Designing a minibinder against a Branchiostoma serine/threonine phosphatase

The starting design was a 77-residue minibinder that laid its second and third helices against a protein-serine/threonine phosphatase from Branchiostoma.

Target sequence: MAYYRVNDHLYFSNAVSARDLDKLLYLKITCIINATQRQQSAQHPSIDFHRISVADSPQEDILKHLDRATNIIHETARRSGRALVHCKSGVSRAATICIAYVMKYQNLSLREAHDVVRKARWAIRPNDGFWEQLMTYEKRLRHTNSVEFITIQSLRLPSVYRQEYSNMNQL

Starting binder: MVEKLIKIFKKLRKIFRKLKKMLKKDPGNEELKDMADFVKNILFDLADVLYEESKDDEKDLKEFLKAFPIFIKDDKN

Predicted starting complex, target first:
């Protein structure tokens, strides 16, 4: 099963991977952030557990959880531990939290933080509401925005995807 | 090889679209939700493989990206 390494202290995954205790112990995971309402994670005395109960919906408020979530990751890293952030598919909720962490604690723009997390998993795609909330979080942290929504051939998408889709003849 | 994987991706994408359409007609159906989520997980896992197999060949990457834009423009409820 896939575990996407953002840095030495941060991984993310889907829910299936987050239930495989042997793999989590092998990766020396010491903290799980479960970004789902109902999915289960592996349980073990050496692994701290935190639930951030959010649905993968543009209308869900993930922004109100980002300071707590990113601080849990940061404190885990300060203790030389490793955090696993997961949701159901590992592409929206978990990716959003990882992007927020990188932006805040590595002092990067949203565009740069997305690039960092996308190197771990190219297919990440926070839903559009989560993109709006990440832009709000960036404005709070940095007083500017590095990402906006654009339209390419009837596709409305965050500008981080501009390069990949602007050079195509047809979509 | 990449061409075969893209064909498989497109077939799974059609199945996913059918499941999402069925869910719109029956939004409380937990079995349909689980099936749609399972296919979605496979699609994203396959997308990871396809990117790694196509990223160093301009033609392959363009063909993959043409197949992939639907997941970016999600019609989620």

Helix 2 supplied the polar contacts. Binder Asp37 and Lys40 formed salt bridges with target Lys88 and Asp56, respectively, and binder Asp45 and Asp48 both paired with target Arg121. Between them, binder Phe44 rested on target Val91 and Ala123. Binder Tyr51 joined Phe64, Leu65 and Phe68 of helix 3 around Trp122, a target loop residue.

All structures here were predicted, and every effect on binding came from a calculation rather than an experiment. Each trial edited the best binder so far, called the incumbent, and was compared with it.

1. Phe44→Ser/Leu65→Glu/Phe68→Met/Ile72→Glu made the modelled interaction much weaker. No reliable placement emerged, so only the old contacts offer clues. All four original side chains were hydrophobic and lay against the target, Leu65 and Phe68 on its Trp122. Putting a small polar group and two carboxylates on that face probably spoiled the packing, though no single edit can be blamed.

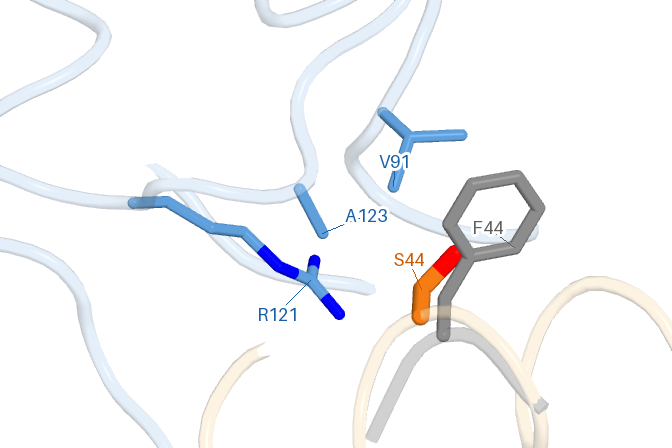
Binder Phe44→Ser, with the old side chain in gray, the new one in orange, and target Val91, Arg121 and Ala123 in blue. The close-ups each come from a single predicted structure, whose polar contacts are dashed; the description keeps to bonds found in a majority of the models.

2. Asp60→Glu/Leu65→His was strongly disfavored by the calculation. Position 60, in helix 3, had no lasting contact in either form. Binder Leu65 had touched target Trp122, Tyr165 and Met168, whereas histidine kept only the tryptophan and hydrogen-bonded to target Asn167. That bond and new contacts further along the helix apparently could not replace the lost nonpolar packing.

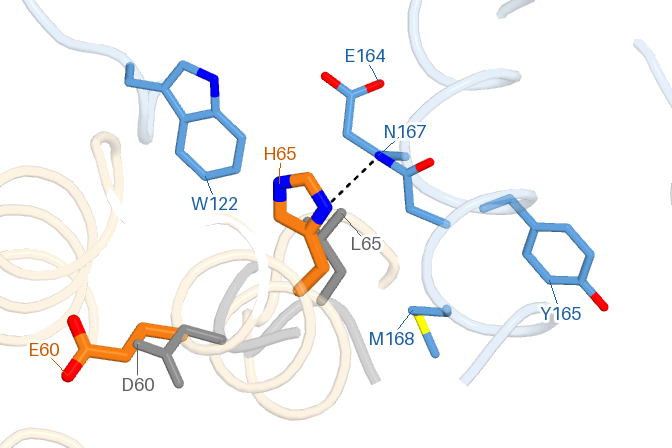
Binder Leu65→His/Asp60→Glu with target Trp122, Tyr165, Asn167 and Met168.

3. Asp48→Glu/Leu65→His/Ile72→Met/Lys73→Met left predicted binding about unchanged, and the incumbent stayed. Binder Glu48 lost the salt bridge to target Arg121 but reached the backbone of target Trp122 and Ala123. Both methionines only grazed the surface, while in a shifted pose binder Ile70 met target Trp122 and Ala123. Gains and losses may have cancelled, and His65 was evidently tolerable in this combination.

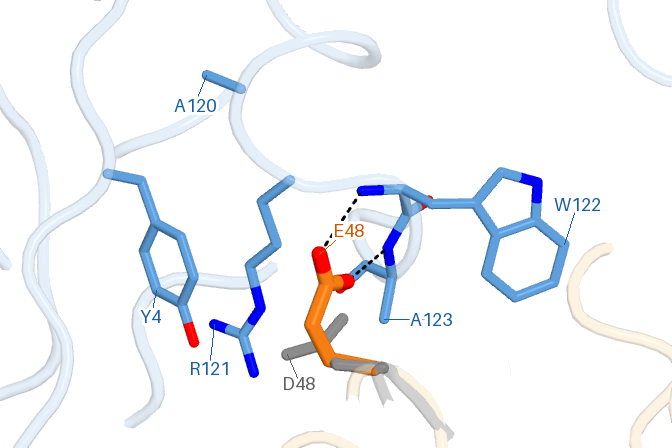
Binder Asp48→Glu beside target Tyr4, Arg121, Trp122 and Ala123.

4. For Phe44→Leu/Tyr51→Leu, the predicted effect was negative. Both helix 2 positions kept their target partners, Val91 and Ala123 for the first and Trp122 for the second, but the binder sat differently. The contacts alone do not explain the loss. Perhaps the aromatic rings offered broader surfaces than leucine could.

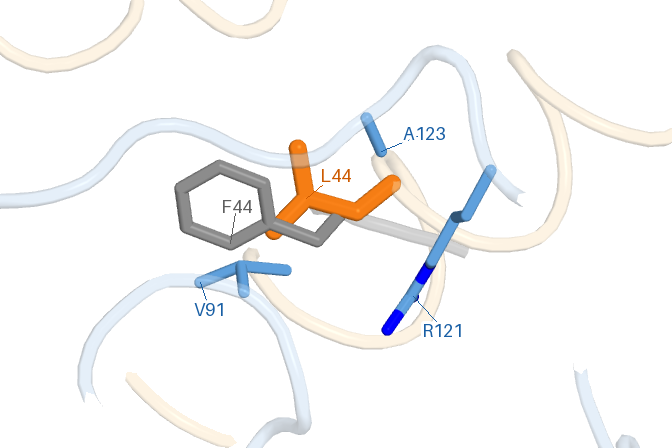
Binder Phe44→Leu with target Val91, Arg121 and Ala123.

5. Asn41→Arg/Ala47→Lys/Lys66→Pro/Ile72→Val was predicted to impair binding severely. The complex could not be modelled with confidence. Binder Asn41 had hydrogen-bonded to target Ser89, and binder Ala47 had sat at the edge of target Ala123. Long cations there may have clashed with a surface already carrying Lys88 and Arg121, and the new proline could have distorted helix 3.

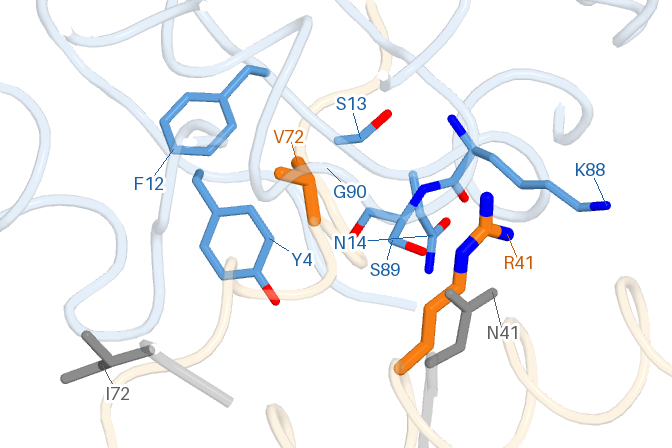
Binder Asn41→Arg/Ile72→Val laid onto the incumbent's pose, with target Asn14, Lys88 and Ser89.

6. The calculation heavily disfavored Ala47→Tyr/Asp48→His and gave it no dependable pose. Binder Asp48 had linked to target Tyr4 and Arg121, and histidine lacks the negative charge for that salt bridge. A bulky tyrosine next door may also have crowded target Ala123.

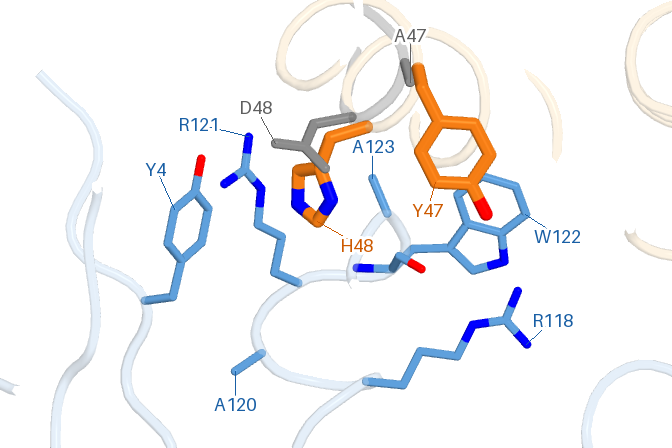
Binder Asp48→His/Ala47→Tyr laid onto the incumbent's pose, near target Tyr4, Arg121, Trp122 and Ala123.

7. With Lys62→Gln/Lys76→Arg, the modelled interaction got much stronger, and this variant became the incumbent. Binder Lys76, late in helix 3, had made no stable contact, but arginine hydrogen-bonded to the backbone of target Arg125 and lay against target Asn127. Position 62 merely exchanged one glancing contact for another. The pose shifted, giving binder Asp48 a bond to the target Trp122 backbone and costing binder Lys40 its salt bridge. Arginine's flat, donor-rich head seems the likelier source of the gain, although neither edit was tested alone.

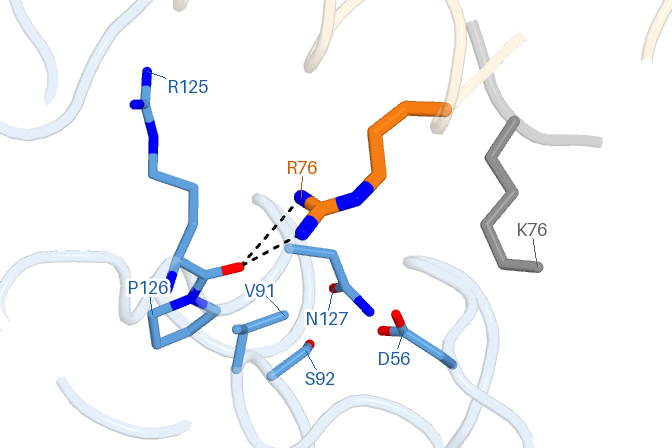
Binder Lys76→Arg with target Asp56, Ser92, Arg125 and Asn127.

8. Phe44→Leu/Tyr51→Phe/Glu58→Asp/Arg76→Met had a large negative predicted effect. Methionine, whose side chain cannot donate hydrogen bonds, lost the arginine's hold on target Arg125 and Asn127. Binder Leu44 kept target Val91 but not Ser89, binder Phe51 still met target Trp122, and binder Asp58 was out of contact. The pose changed too, plausibly because positions 44 and 76 were both loosened.

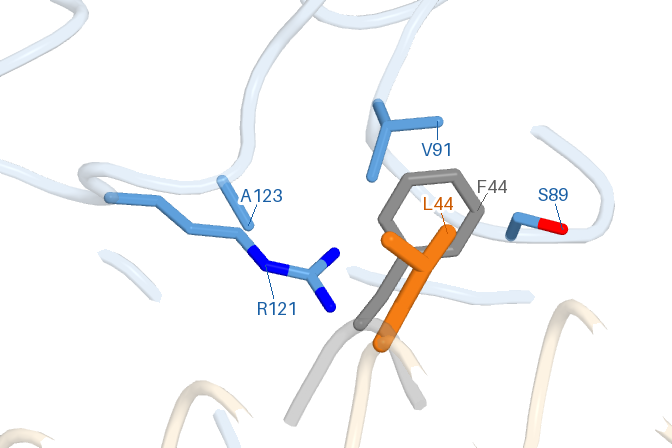
Binder Phe44→Leu beside target Ser89, Val91, Arg121 and Ala123.

9. Phe44→Arg/Asp48→Ala/Phe64→Met/Phe68→Ile greatly weakened the modelled interaction, leaving no trustworthy pose. The edits removed two rings from around target Trp122, deleted a carboxylate that had bound target Arg121 and the adjoining backbone, and put a charge where a ring had covered target Val91. Any of these could have contributed.

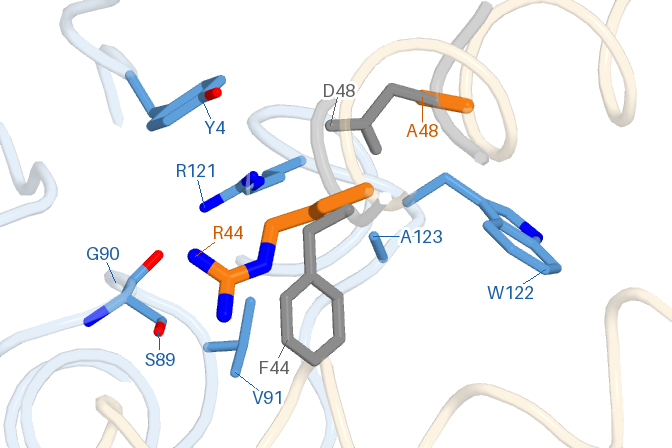
Binder Phe44→Arg/Asp48→Ala laid onto the incumbent's pose, with target Val91, Arg121, Trp122 and Ala123.

10. Lys40→Glu/Asp45→Asn/Glu58→Asp/Arg76→Ala was predicted to impair binding greatly. Positions 40 and 58 gave up only marginal contacts. The likelier costs were at binder Asn45, which could not form the salt bridge with target Arg121, and binder Ala76, which no longer held target Arg125 and Asn127. As the binder shifted, its Asp48 also lost its bonds to the target backbone.

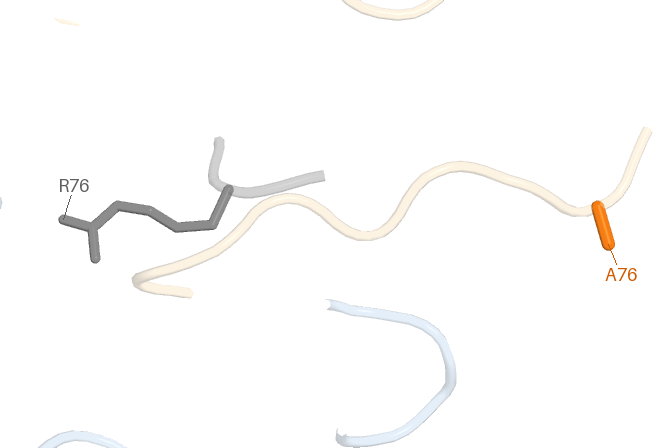
Binder Arg76→Ala, with the old binder laid onto the new pose and no target residue near enough to draw.

11. Asp48→Ser/Ile72→Val was sharply disfavored by the calculation, and its placement was uncertain. Binder Asp48 had engaged both target Arg121 and the backbone of target Trp122 and Ala123, a double role that a short, neutral serine is unlikely to fill. Valine may also have offered less surface to target Arg125.

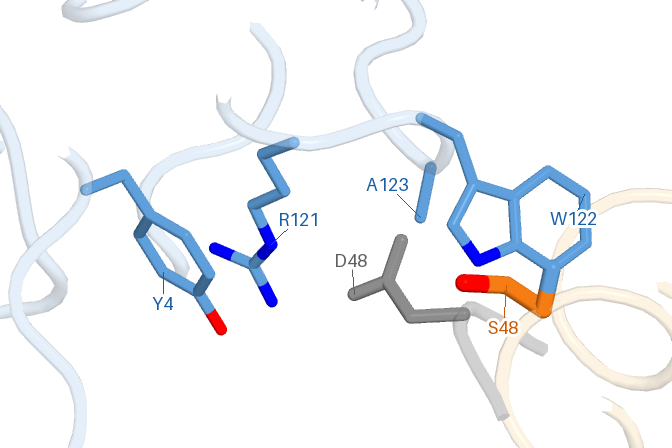
Binder Asp48→Ser with target Tyr4, Arg121, Trp122 and Ala123.

12. After Gln62→Lys/Phe68→Tyr/Pro69→Ala/Arg76→Tyr, the modelled interaction got weaker. Binder Tyr76 leaned on target Asp128 instead of bonding to the target Arg125 backbone. Binder Tyr68 stayed on target Trp122, binder Ala69 added target Met168 to its contact with Tyr165, and binder Lys62 reached target Leu171. That packing and new salt bridges elsewhere may have partly offset losing the arginine.

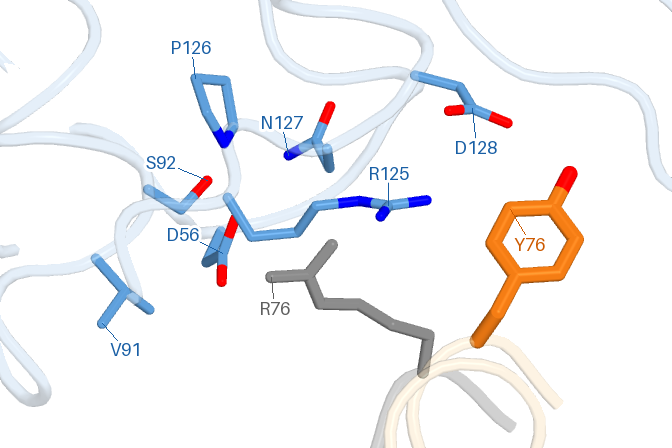
Binder Arg76→Tyr beside target Asp56, Arg125, Asn127 and Asp128.

13. Phe68→Tyr/Pro69→Ala/Ile70→Leu/Asp75→Phe was predicted to improve binding, and all four edits passed into the new incumbent. Binder Tyr68 kept its ring on target Trp122 and added a hydrogen bond to the target Ala123 backbone, a natural role for its hydroxyl. Binder Ala69 nestled against target Tyr165, Met168 and Leu171, and binder Leu70 also reached that leucine. Binder Phe75 only brushed the target, while the retained Arg76 gained a salt bridge with target Asp56. The first two edits had also appeared in trial 12, which suggests that replacing the arginine was the problem there, though the other edits differed too.

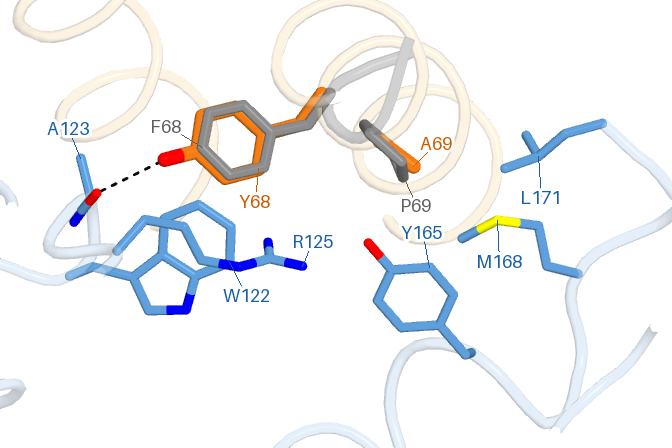
Binder Phe68→Tyr/Pro69→Ala with target Trp122, Ala123, Tyr165, Met168 and Leu171.

14. The predicted effect of Ala47→Lys/Leu70→Ser was strongly negative, and no convincing pose was found. Binder Ala47 had lightly touched target Trp122 and Ala123, so lysine may have lacked room or been repelled by target Arg121. Serine also removed the nonpolar side chain that had met target Leu171.

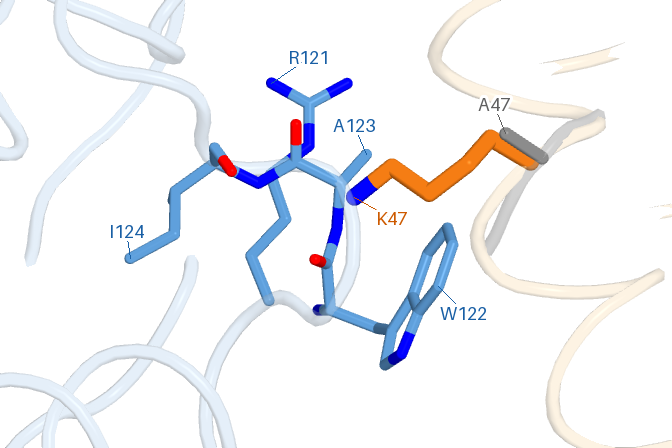
Binder Ala47→Lys laid onto the incumbent's pose, near target Arg121, Trp122, Ala123 and Ile124.

15. Asp45→Gln/Arg76→Ala made the modelled interaction far weaker. Neutral glutamine reduced the salt bridge with target Arg121 to a passing touch. Binder Arg76 had engaged target Asp56, Ser92, Arg125 and Asn127, whereas alanine only skimmed target Arg125 and Asp128. Both lost charge pairs probably mattered, but their shares cannot be separated.

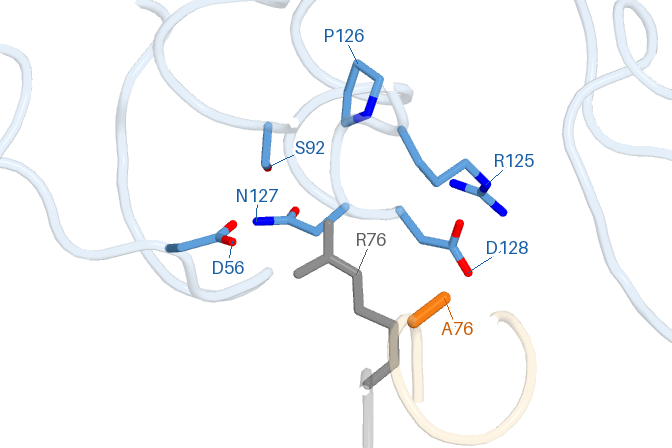
Binder Arg76→Ala with target Asp56, Ser92, Arg125, Asn127 and Asp128.

The best design overall came from trial 13. It carried Lys62→Gln/Phe68→Tyr/Pro69→Ala/Ile70→Leu/Asp75→Phe/Lys76→Arg, had a confidently modelled interface, and was predicted to bind far better than the start.

Final binder: MVEKLIKIFKKLRKIFRKLKKMLKKDPGNEELKDMADFVKNILFDLADVLYEESKDDEKDLQEFLKAYALFIKDFRN

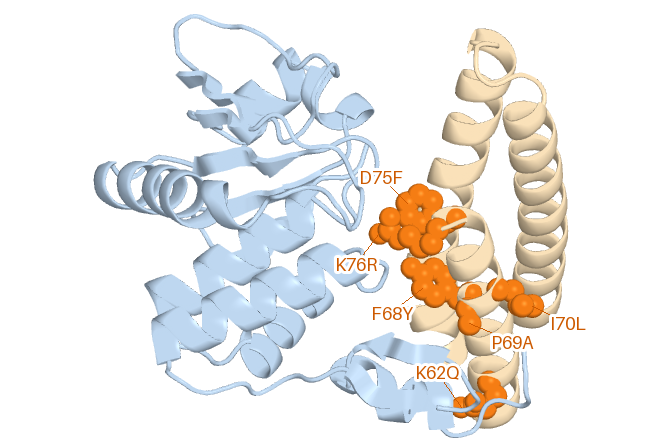
The whole final complex, with the target in pale blue, the binder in pale orange, and side chains that differ from the start as orange spheres.

Against this target, the predictions favored a hydrophobic center with charged anchors on either side. The center consisted of aromatics at binder positions 51, 64 and 68 and leucine at 65, all surrounding target Trp122, plus phenylalanine at 44 over target Val91. One anchor was the binder's aspartate pair at 45 and 48, facing target Arg121, with Asp48 also holding the loop backbone. The other was arginine at 76, reaching target Asp56, Ser92 and the Arg125 backbone. Binder Tyr68, Ala69 and Leu70 were favored as part of a group, adding a backbone hydrogen bond and packing against the target's C-terminal tail.

The calculation disfavored variants that neutralized either aspartate, replaced Arg76, removed the ring at 44, or put a large side chain in place of Ala47. Polar residues on the hydrophobic face of helix 3 were usually disfavored as well. Because every trial combined edits, these preferences for individual positions remain inferences.